The target is a bacteriocin immunity protein from Companilactobacillus.

Target sequence: MKTNQEKVDEMMNQLSTAFSDPEVKKYSELKDLIFKAATELEKNGNVDLVSSRLSKKMTIYYLSHKKEFPRAAVDLFNQISQRRMKYDSTALAAIMLPVVF

Starting binder: DPLDPESLELIIQIVQYMLMLLGEDADTQKILAKIKSLYIKLLVNKGREPEPAEVEDFVADVDKAKEQGDRDEFYKLVDTLLEI

The predicted pose of the binder on its target:
């Protein structure tokens, strides 16, 4: 089980890896999204909120710039989206538990 | 033809799940089930009947594009969502 600071450190490392990627640096808007997410995470320490905001912004970017989404962006998106799948499954299970019982 | 806010949000969610399929550790069946549910909601929100064949064809096309690593087909499927 990870502490909040461990989650923050992990996400900061993931953001730094993507920000430093040579293919990502070709696309200034994508770099800016990543940089702003790192700034937000440093300020508020809220991994879940920053992950949710960044994933949505990356999706909107993808809709507008489909061929400008390098593998490192896909990797970052999947790293931050793992938390969303966990929450969706937990929320669905909590909603359904009263029905089963 | 501007998209209504609810349809746009559904399209964003479908694309988020499609992008999740590109991860090496993706739970493909769980993600495809989410895409299917959202696609049905999108069709209904647009005033269209969610014909089972149309829904299954879209989901199968997404699954096939993921398995083949066909990035161009992924883009085409996203464009299909925008044209609903």

All structures and effects on binding described here are computed by a model, not measured.

What does L19P do to the starting design? The binder's L19, in helix 1, rests against the target's Y62 and F77 and has a backbone hydrogen bond with N78.

Prediction: The mutant ranks lower, and the model cannot place it reliably on the target. Proline probably disturbs the helix while also removing leucine's fit against the aromatic rings.

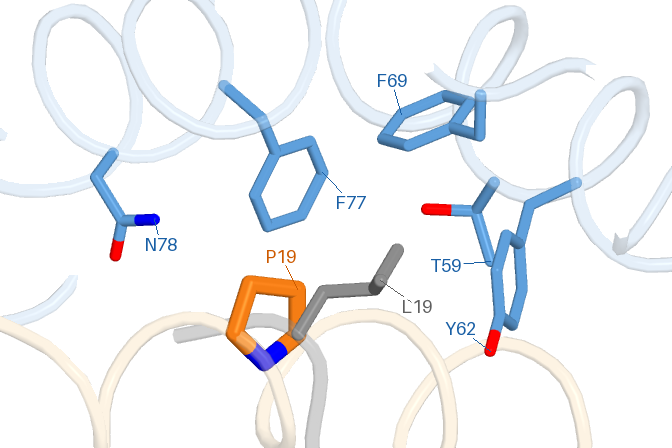
L19P laid onto the earlier pose near target T59, Y62, F69, F77 and N78, with the old side chain gray, the new one orange and target residues blue. Dashes in these pictures mark polar contacts in a single prediction; the text goes by what most predictions agree on, which may be fewer bonds.

How does E9N fare, given that the binder's E9 in helix 1 forms a salt bridge with target K56?

Prediction: Predicted affinity decreases, and the binding mode becomes uncertain. Asparagine is shorter than glutamate and uncharged, so loss of the salt bridge is the likely cause.

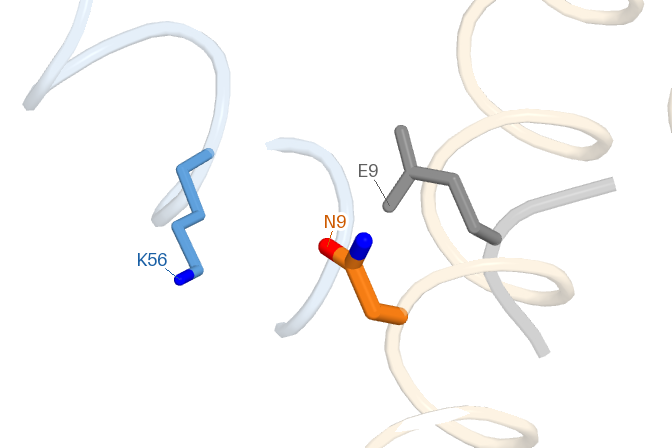
E9N beside target K56.

What about E9A, which replaces the same partner of target K56 with a small, helix-friendly residue?

Prediction: This change is also predicted to be harmful, with no dependable pose. Alanine suits a helix much better than asparagine does, which points to the missing charge as their shared problem.

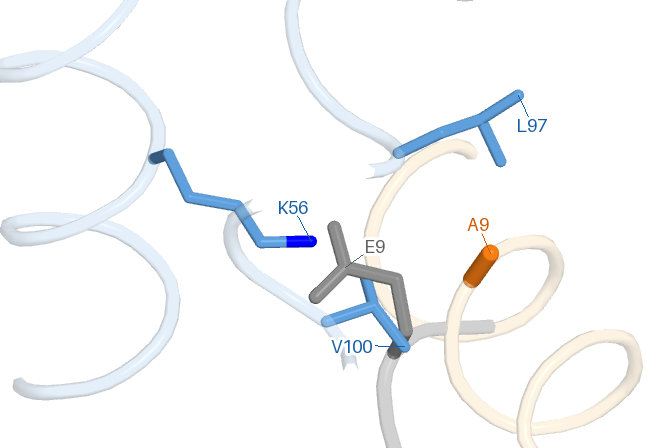
E9A with target K56, L97 and V100.

What happens in helix 4 with Y75L+D79E? The binder's Y75 lies against target Y62, K66 and K67 and hydrogen-bonds to the K66 backbone, while binder D79 makes a salt bridge with K66.

Prediction: The pair is expected to reduce affinity. No clear pose emerges, and although both changes could upset the contacts around K66, their effects cannot be separated.

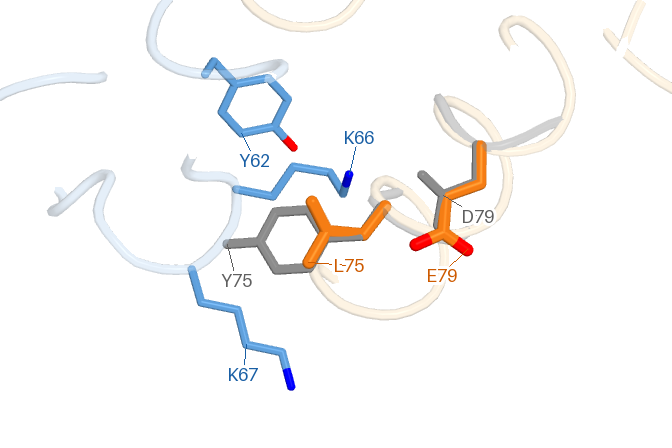
Y75L+D79E laid onto the earlier pose, with target Y62, K66 and K67.

Does M20L matter? The binder's M20, in helix 1, touches target S81 and M85.

Prediction: Predicted affinity is about the same, so the starting design remains the running best. L20 keeps M85 and trades S81 for target F77 and N78, while binder Q16 gains a hydrogen bond to target T59. This patch seems to accept either hydrophobic side chain.

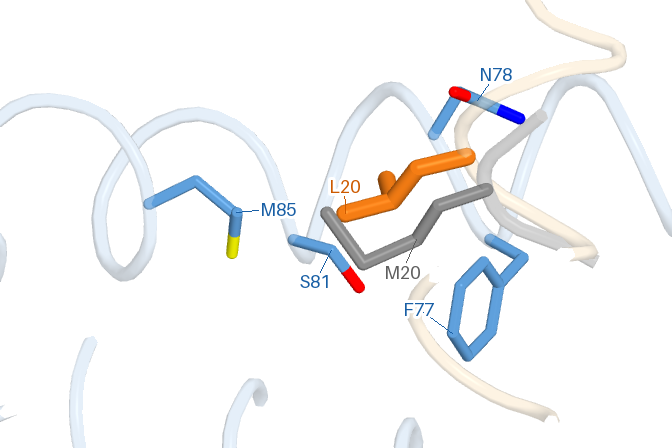
M20L with target F77, N78, S81 and M85.

What does G23E do in a binder loop, where the glycine only grazes target N78?

Prediction: It ranks lower, and its position on the target is unresolved. Glycine may permit a backbone turn that glutamate disfavors, or there may be little room for a charged side chain.

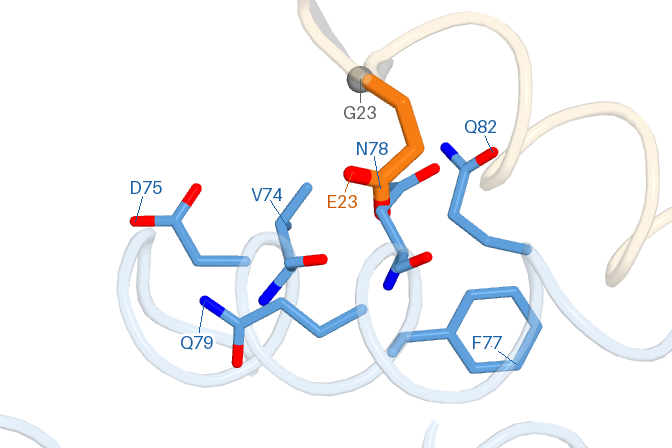
G23E laid onto the earlier pose, with target V74, D75, F77, N78, Q79 and Q82.

How does L19F fare, bringing a ring to the spot where the binder's leucine meets target Y62 and F77?

Prediction: Predicted affinity decreases, and the model finds no convincing arrangement. Aromatic neighbors do not guarantee space for another ring, and this site appears to prefer leucine's size and shape.

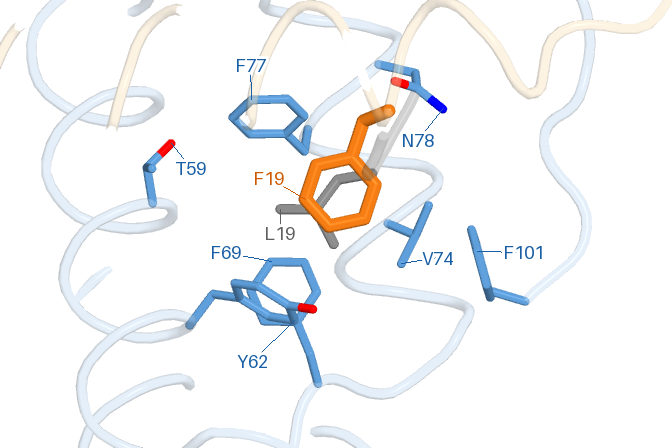
L19F with target T59, Y62, F69, V74, F77, N78 and F101.

What if E9D keeps the negative charge facing target K56 but shortens the binder's side chain by one carbon?

Prediction: The mutant ranks lower and lacks a trustworthy pose. Taken with E9N and E9A, this suggests that the salt bridge needs glutamate's reach as well as its charge.

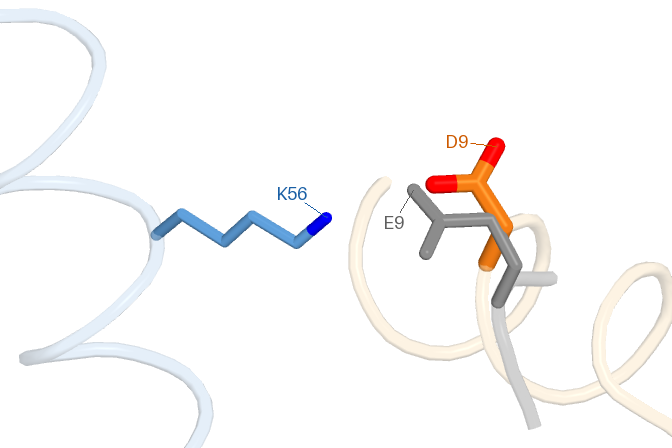
E9D beside target K56.

What is the effect of Q16T? The binder's Q16, in helix 1, contacts target T59 and F77 and hydrogen-bonds to R84.

Prediction: The change is expected to reduce affinity, and the modelled complex is uncertain. Threonine is probably too short to span those contacts, and its branching next to the backbone is less favorable in a helix.

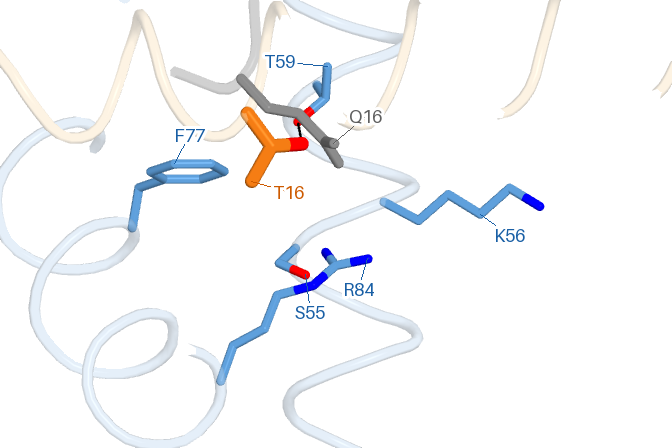
Q16T with target S55, K56, T59, F77 and R84.

Does L82Q make a difference, when the binder's L82 in helix 4 has no consistent contact with the target?

Prediction: Predicted affinity increases, and this mutant becomes the running best. The binder's Q82 lies against target L63 and hydrogen-bonds to K66, which binder V78 now touches too. Glutamine plausibly suits this mixed surface because its carbons can meet the leucine while its amide accepts a hydrogen bond from the lysine.

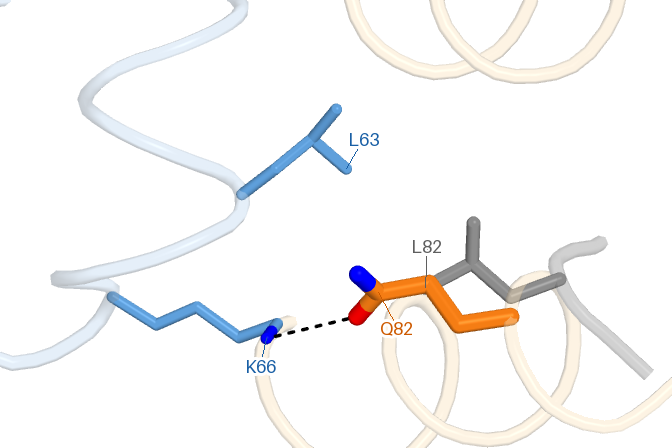
L82Q with target L63 and K66.

With L82Q carried forward, what does K41A+Q82F do? The binder's K41, in helix 2, has no stable target partner, whereas its Q82 engages target L63 and K66.

Prediction: The mutant ranks far lower and cannot be placed with confidence. Phenylalanine cannot keep the hydrogen bond to K66, a plausible cause, though this pair alone does not rule out K41A.

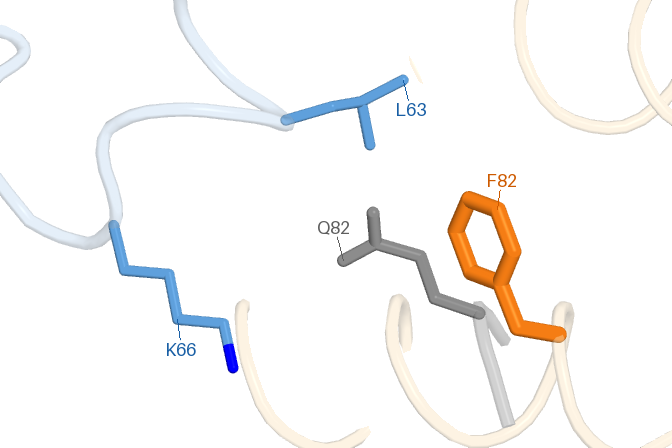
The Q82F change with target L63 and K66.

What about K30F in helix 2, where the binder's lysine just brushes target M85?

Prediction: The change is predicted to be harmless but brings no clear gain, so it is not kept. F30 settles against target M85 and L92, yet the added hydrophobic contact does not show up in the ranking.

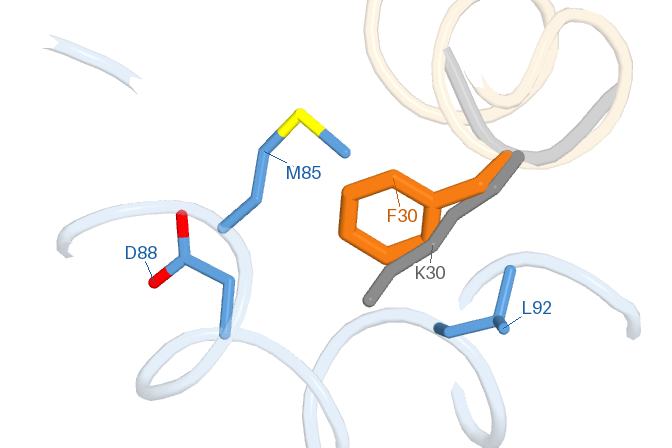
K30F with target M85, D88 and L92, the old binder laid onto the new pose.

How does L19F behave now that L82Q is present? In the running best, binder L19 touches target Y62, F69 and F77 and retains its backbone hydrogen bond with N78.

Prediction: Predicted affinity decreases sharply, again without a reliable pose. As before, the rigid ring probably crowds a site that leucine already fills.

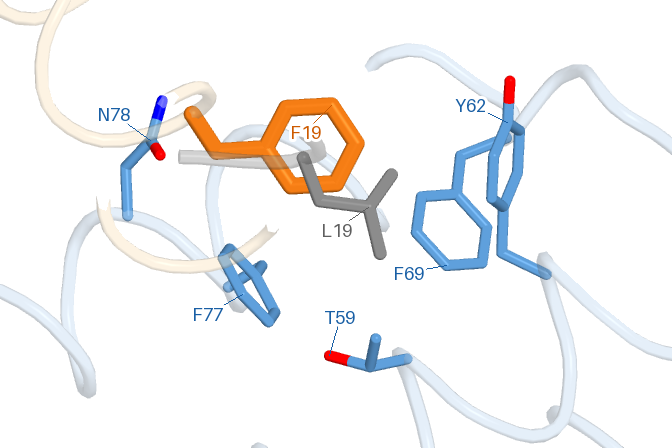
L19F with target T59, Y62, F69, F77 and N78.

What follows from V15T+L22M in helix 1? The binder's V15 sits against target T59, Y62 and L63, while its L22 touches target V74 and has a backbone hydrogen bond with target R71.

Prediction: The ranking hardly moves, and neither change is kept. T15 retains valine's partners, while M22 touches Y62 and V74 but loses the hydrogen bond. Binder L19 gains contact with target T59, and binder V78 loses target K66, so gains and losses may cancel.

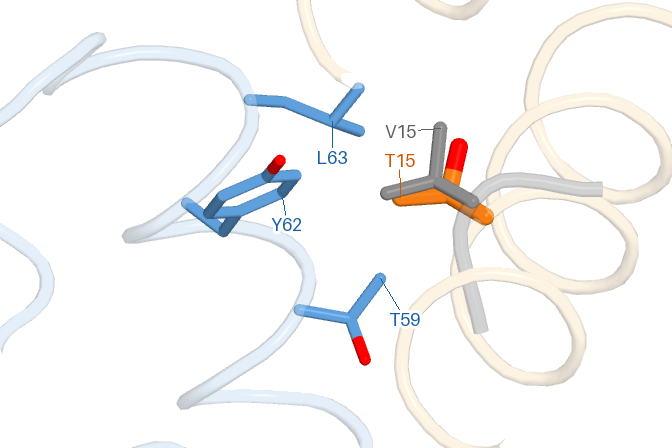
The V15T change of V15T+L22M, with target T59, Y62 and L63.

And what does V15T do alone, at the binder position facing target T59, Y62 and L63?

Prediction: Predicted affinity is essentially unchanged, and valine stays. T15 holds the same contacts, and binder V78 picks up target Y62. Threonine has nearly the shape of valine, which seems to matter more here than its polarity.

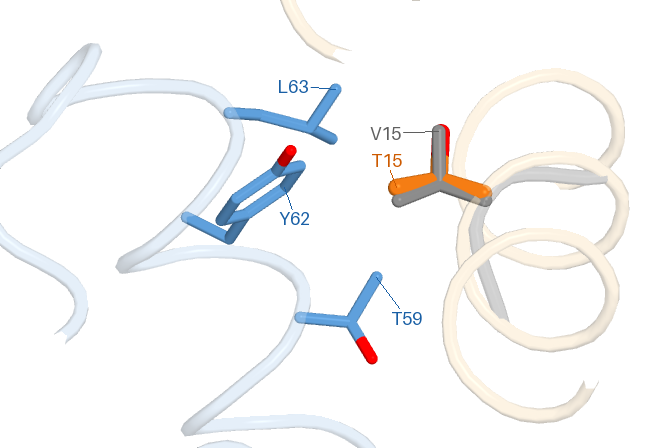
V15T with target T59, Y62 and L63, the old binder laid onto the new pose.

How about L22V, which shortens the binder residue that touches target V74 and shares a backbone hydrogen bond with target R71?

Prediction: It is expected to reduce affinity greatly, and no well-defined pose remains. Since methionine is tolerated alongside V15T, the position probably needs a longer side chain that does not branch next to the backbone.

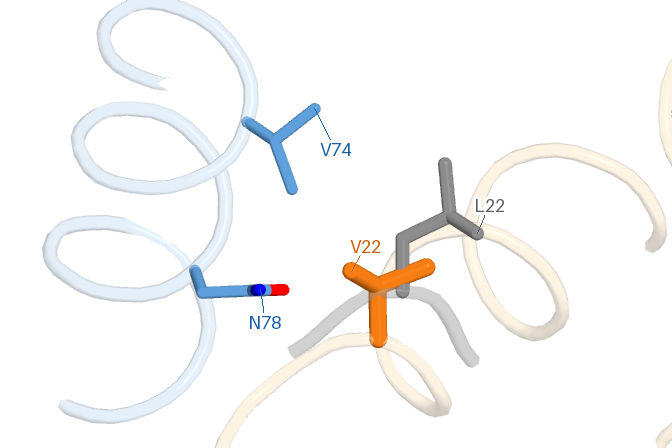
L22V with target V74 and N78.

What does K34Q do in helix 2, where the binder's lysine makes no lasting contact with the target?

Prediction: The change is predicted to be helpful and joins L82Q in the running best. Q34 now rests on target L92. A neutral side chain may sit more comfortably beside leucine than a charged one, though K30F shows that reaching L92 need not raise the ranking.

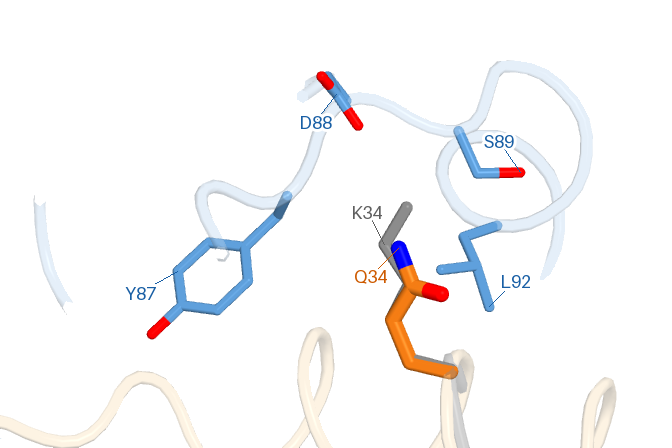
K34Q with target Y87, D88, S89 and L92, the old binder laid onto the new pose.

What comes of S37P+Y75A? The binder's S37, in helix 2, has no regular target contact, and its Y75 at this stage lies against target K66 and K67.

Prediction: Predicted affinity increases greatly, and both changes enter the running best. P37 gains no steady contact, and A75 keeps only K66. Elsewhere, binder I11 meets target L63, binder V78 meets target Y62, and binder D79 nestles against K66. Removing the bulky tyrosine may let the helices settle closer, or proline may reshape helix 2. Neither change is tested alone, so the credit belongs to the pair.

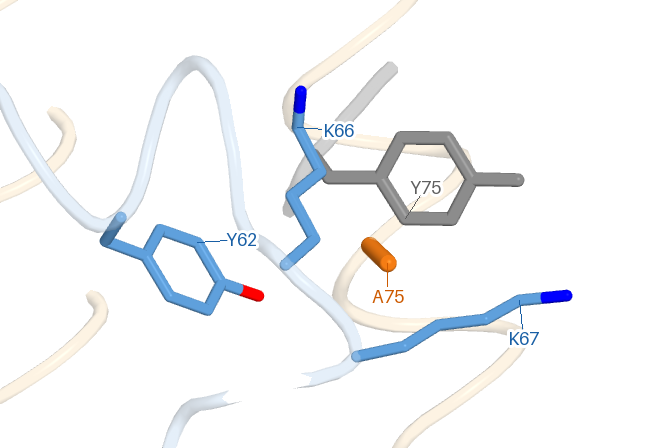
The Y75A change with target Y62, K66 and K67.

What does K41A do by itself, at a binder position in helix 2 with no persistent target contact?

Prediction: The mutant ranks about the same and is not kept. A41 does not engage the target either. This points to Q82F as the likelier cause of the drop with K41A+Q82F, although the surrounding design has changed since then.

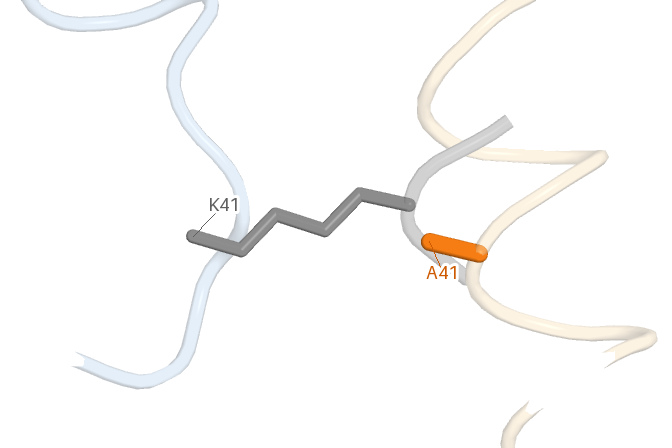
K41A, with no target residue close enough to be drawn.

The best design overall is K34Q+S37P+Y75A+L82Q. It ranks far higher than the start, and its interface is predicted with confidence.

Final binder: DPLDPESLELIIQIVQYMLMLLGEDADTQKILAQIKPLYIKLLVNKGREPEPAEVEDFVADVDKAKEQGDRDEFAKLVDTLQEI

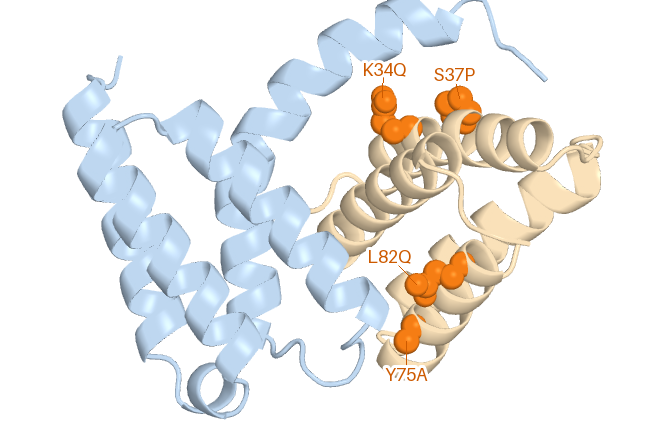
The whole final complex, with the target pale blue, the binder pale orange and the side chains that differ from the start as orange spheres.

The predictions favor a binder whose helix 1 lays aliphatic side chains along the target. I11, I12, V15 and L19 cover the surface around target T59, Y62, L63 and F77, while binder M20 and L22 extend the contact to target M85 and V74. Leucine is preferred at binder position 19, whereas 15 tolerates threonine, 20 tolerates leucine and 22 appears to accept methionine. Polar residues seem to need reach, with glutamate favored at 9 for target K56 and glutamine at 16.

On helix 4, the predictions favor surrounding target K66 with a small residue at 75 (alanine, tested only with P37), valine at 78, aspartate at 79 and a hydrogen-bonding glutamine at 82. The binder's R71 adds a hydrogen bond to the backbone of target F69, and on helix 2 glutamine is favored over lysine at 34, beside target L92.

The binder changes predicted to be worth avoiding are proline or phenylalanine at 19, shorter side chains at 9, 16 and 22, glutamate in place of G23, the combination Y75L+D79E, and probably phenylalanine at 82.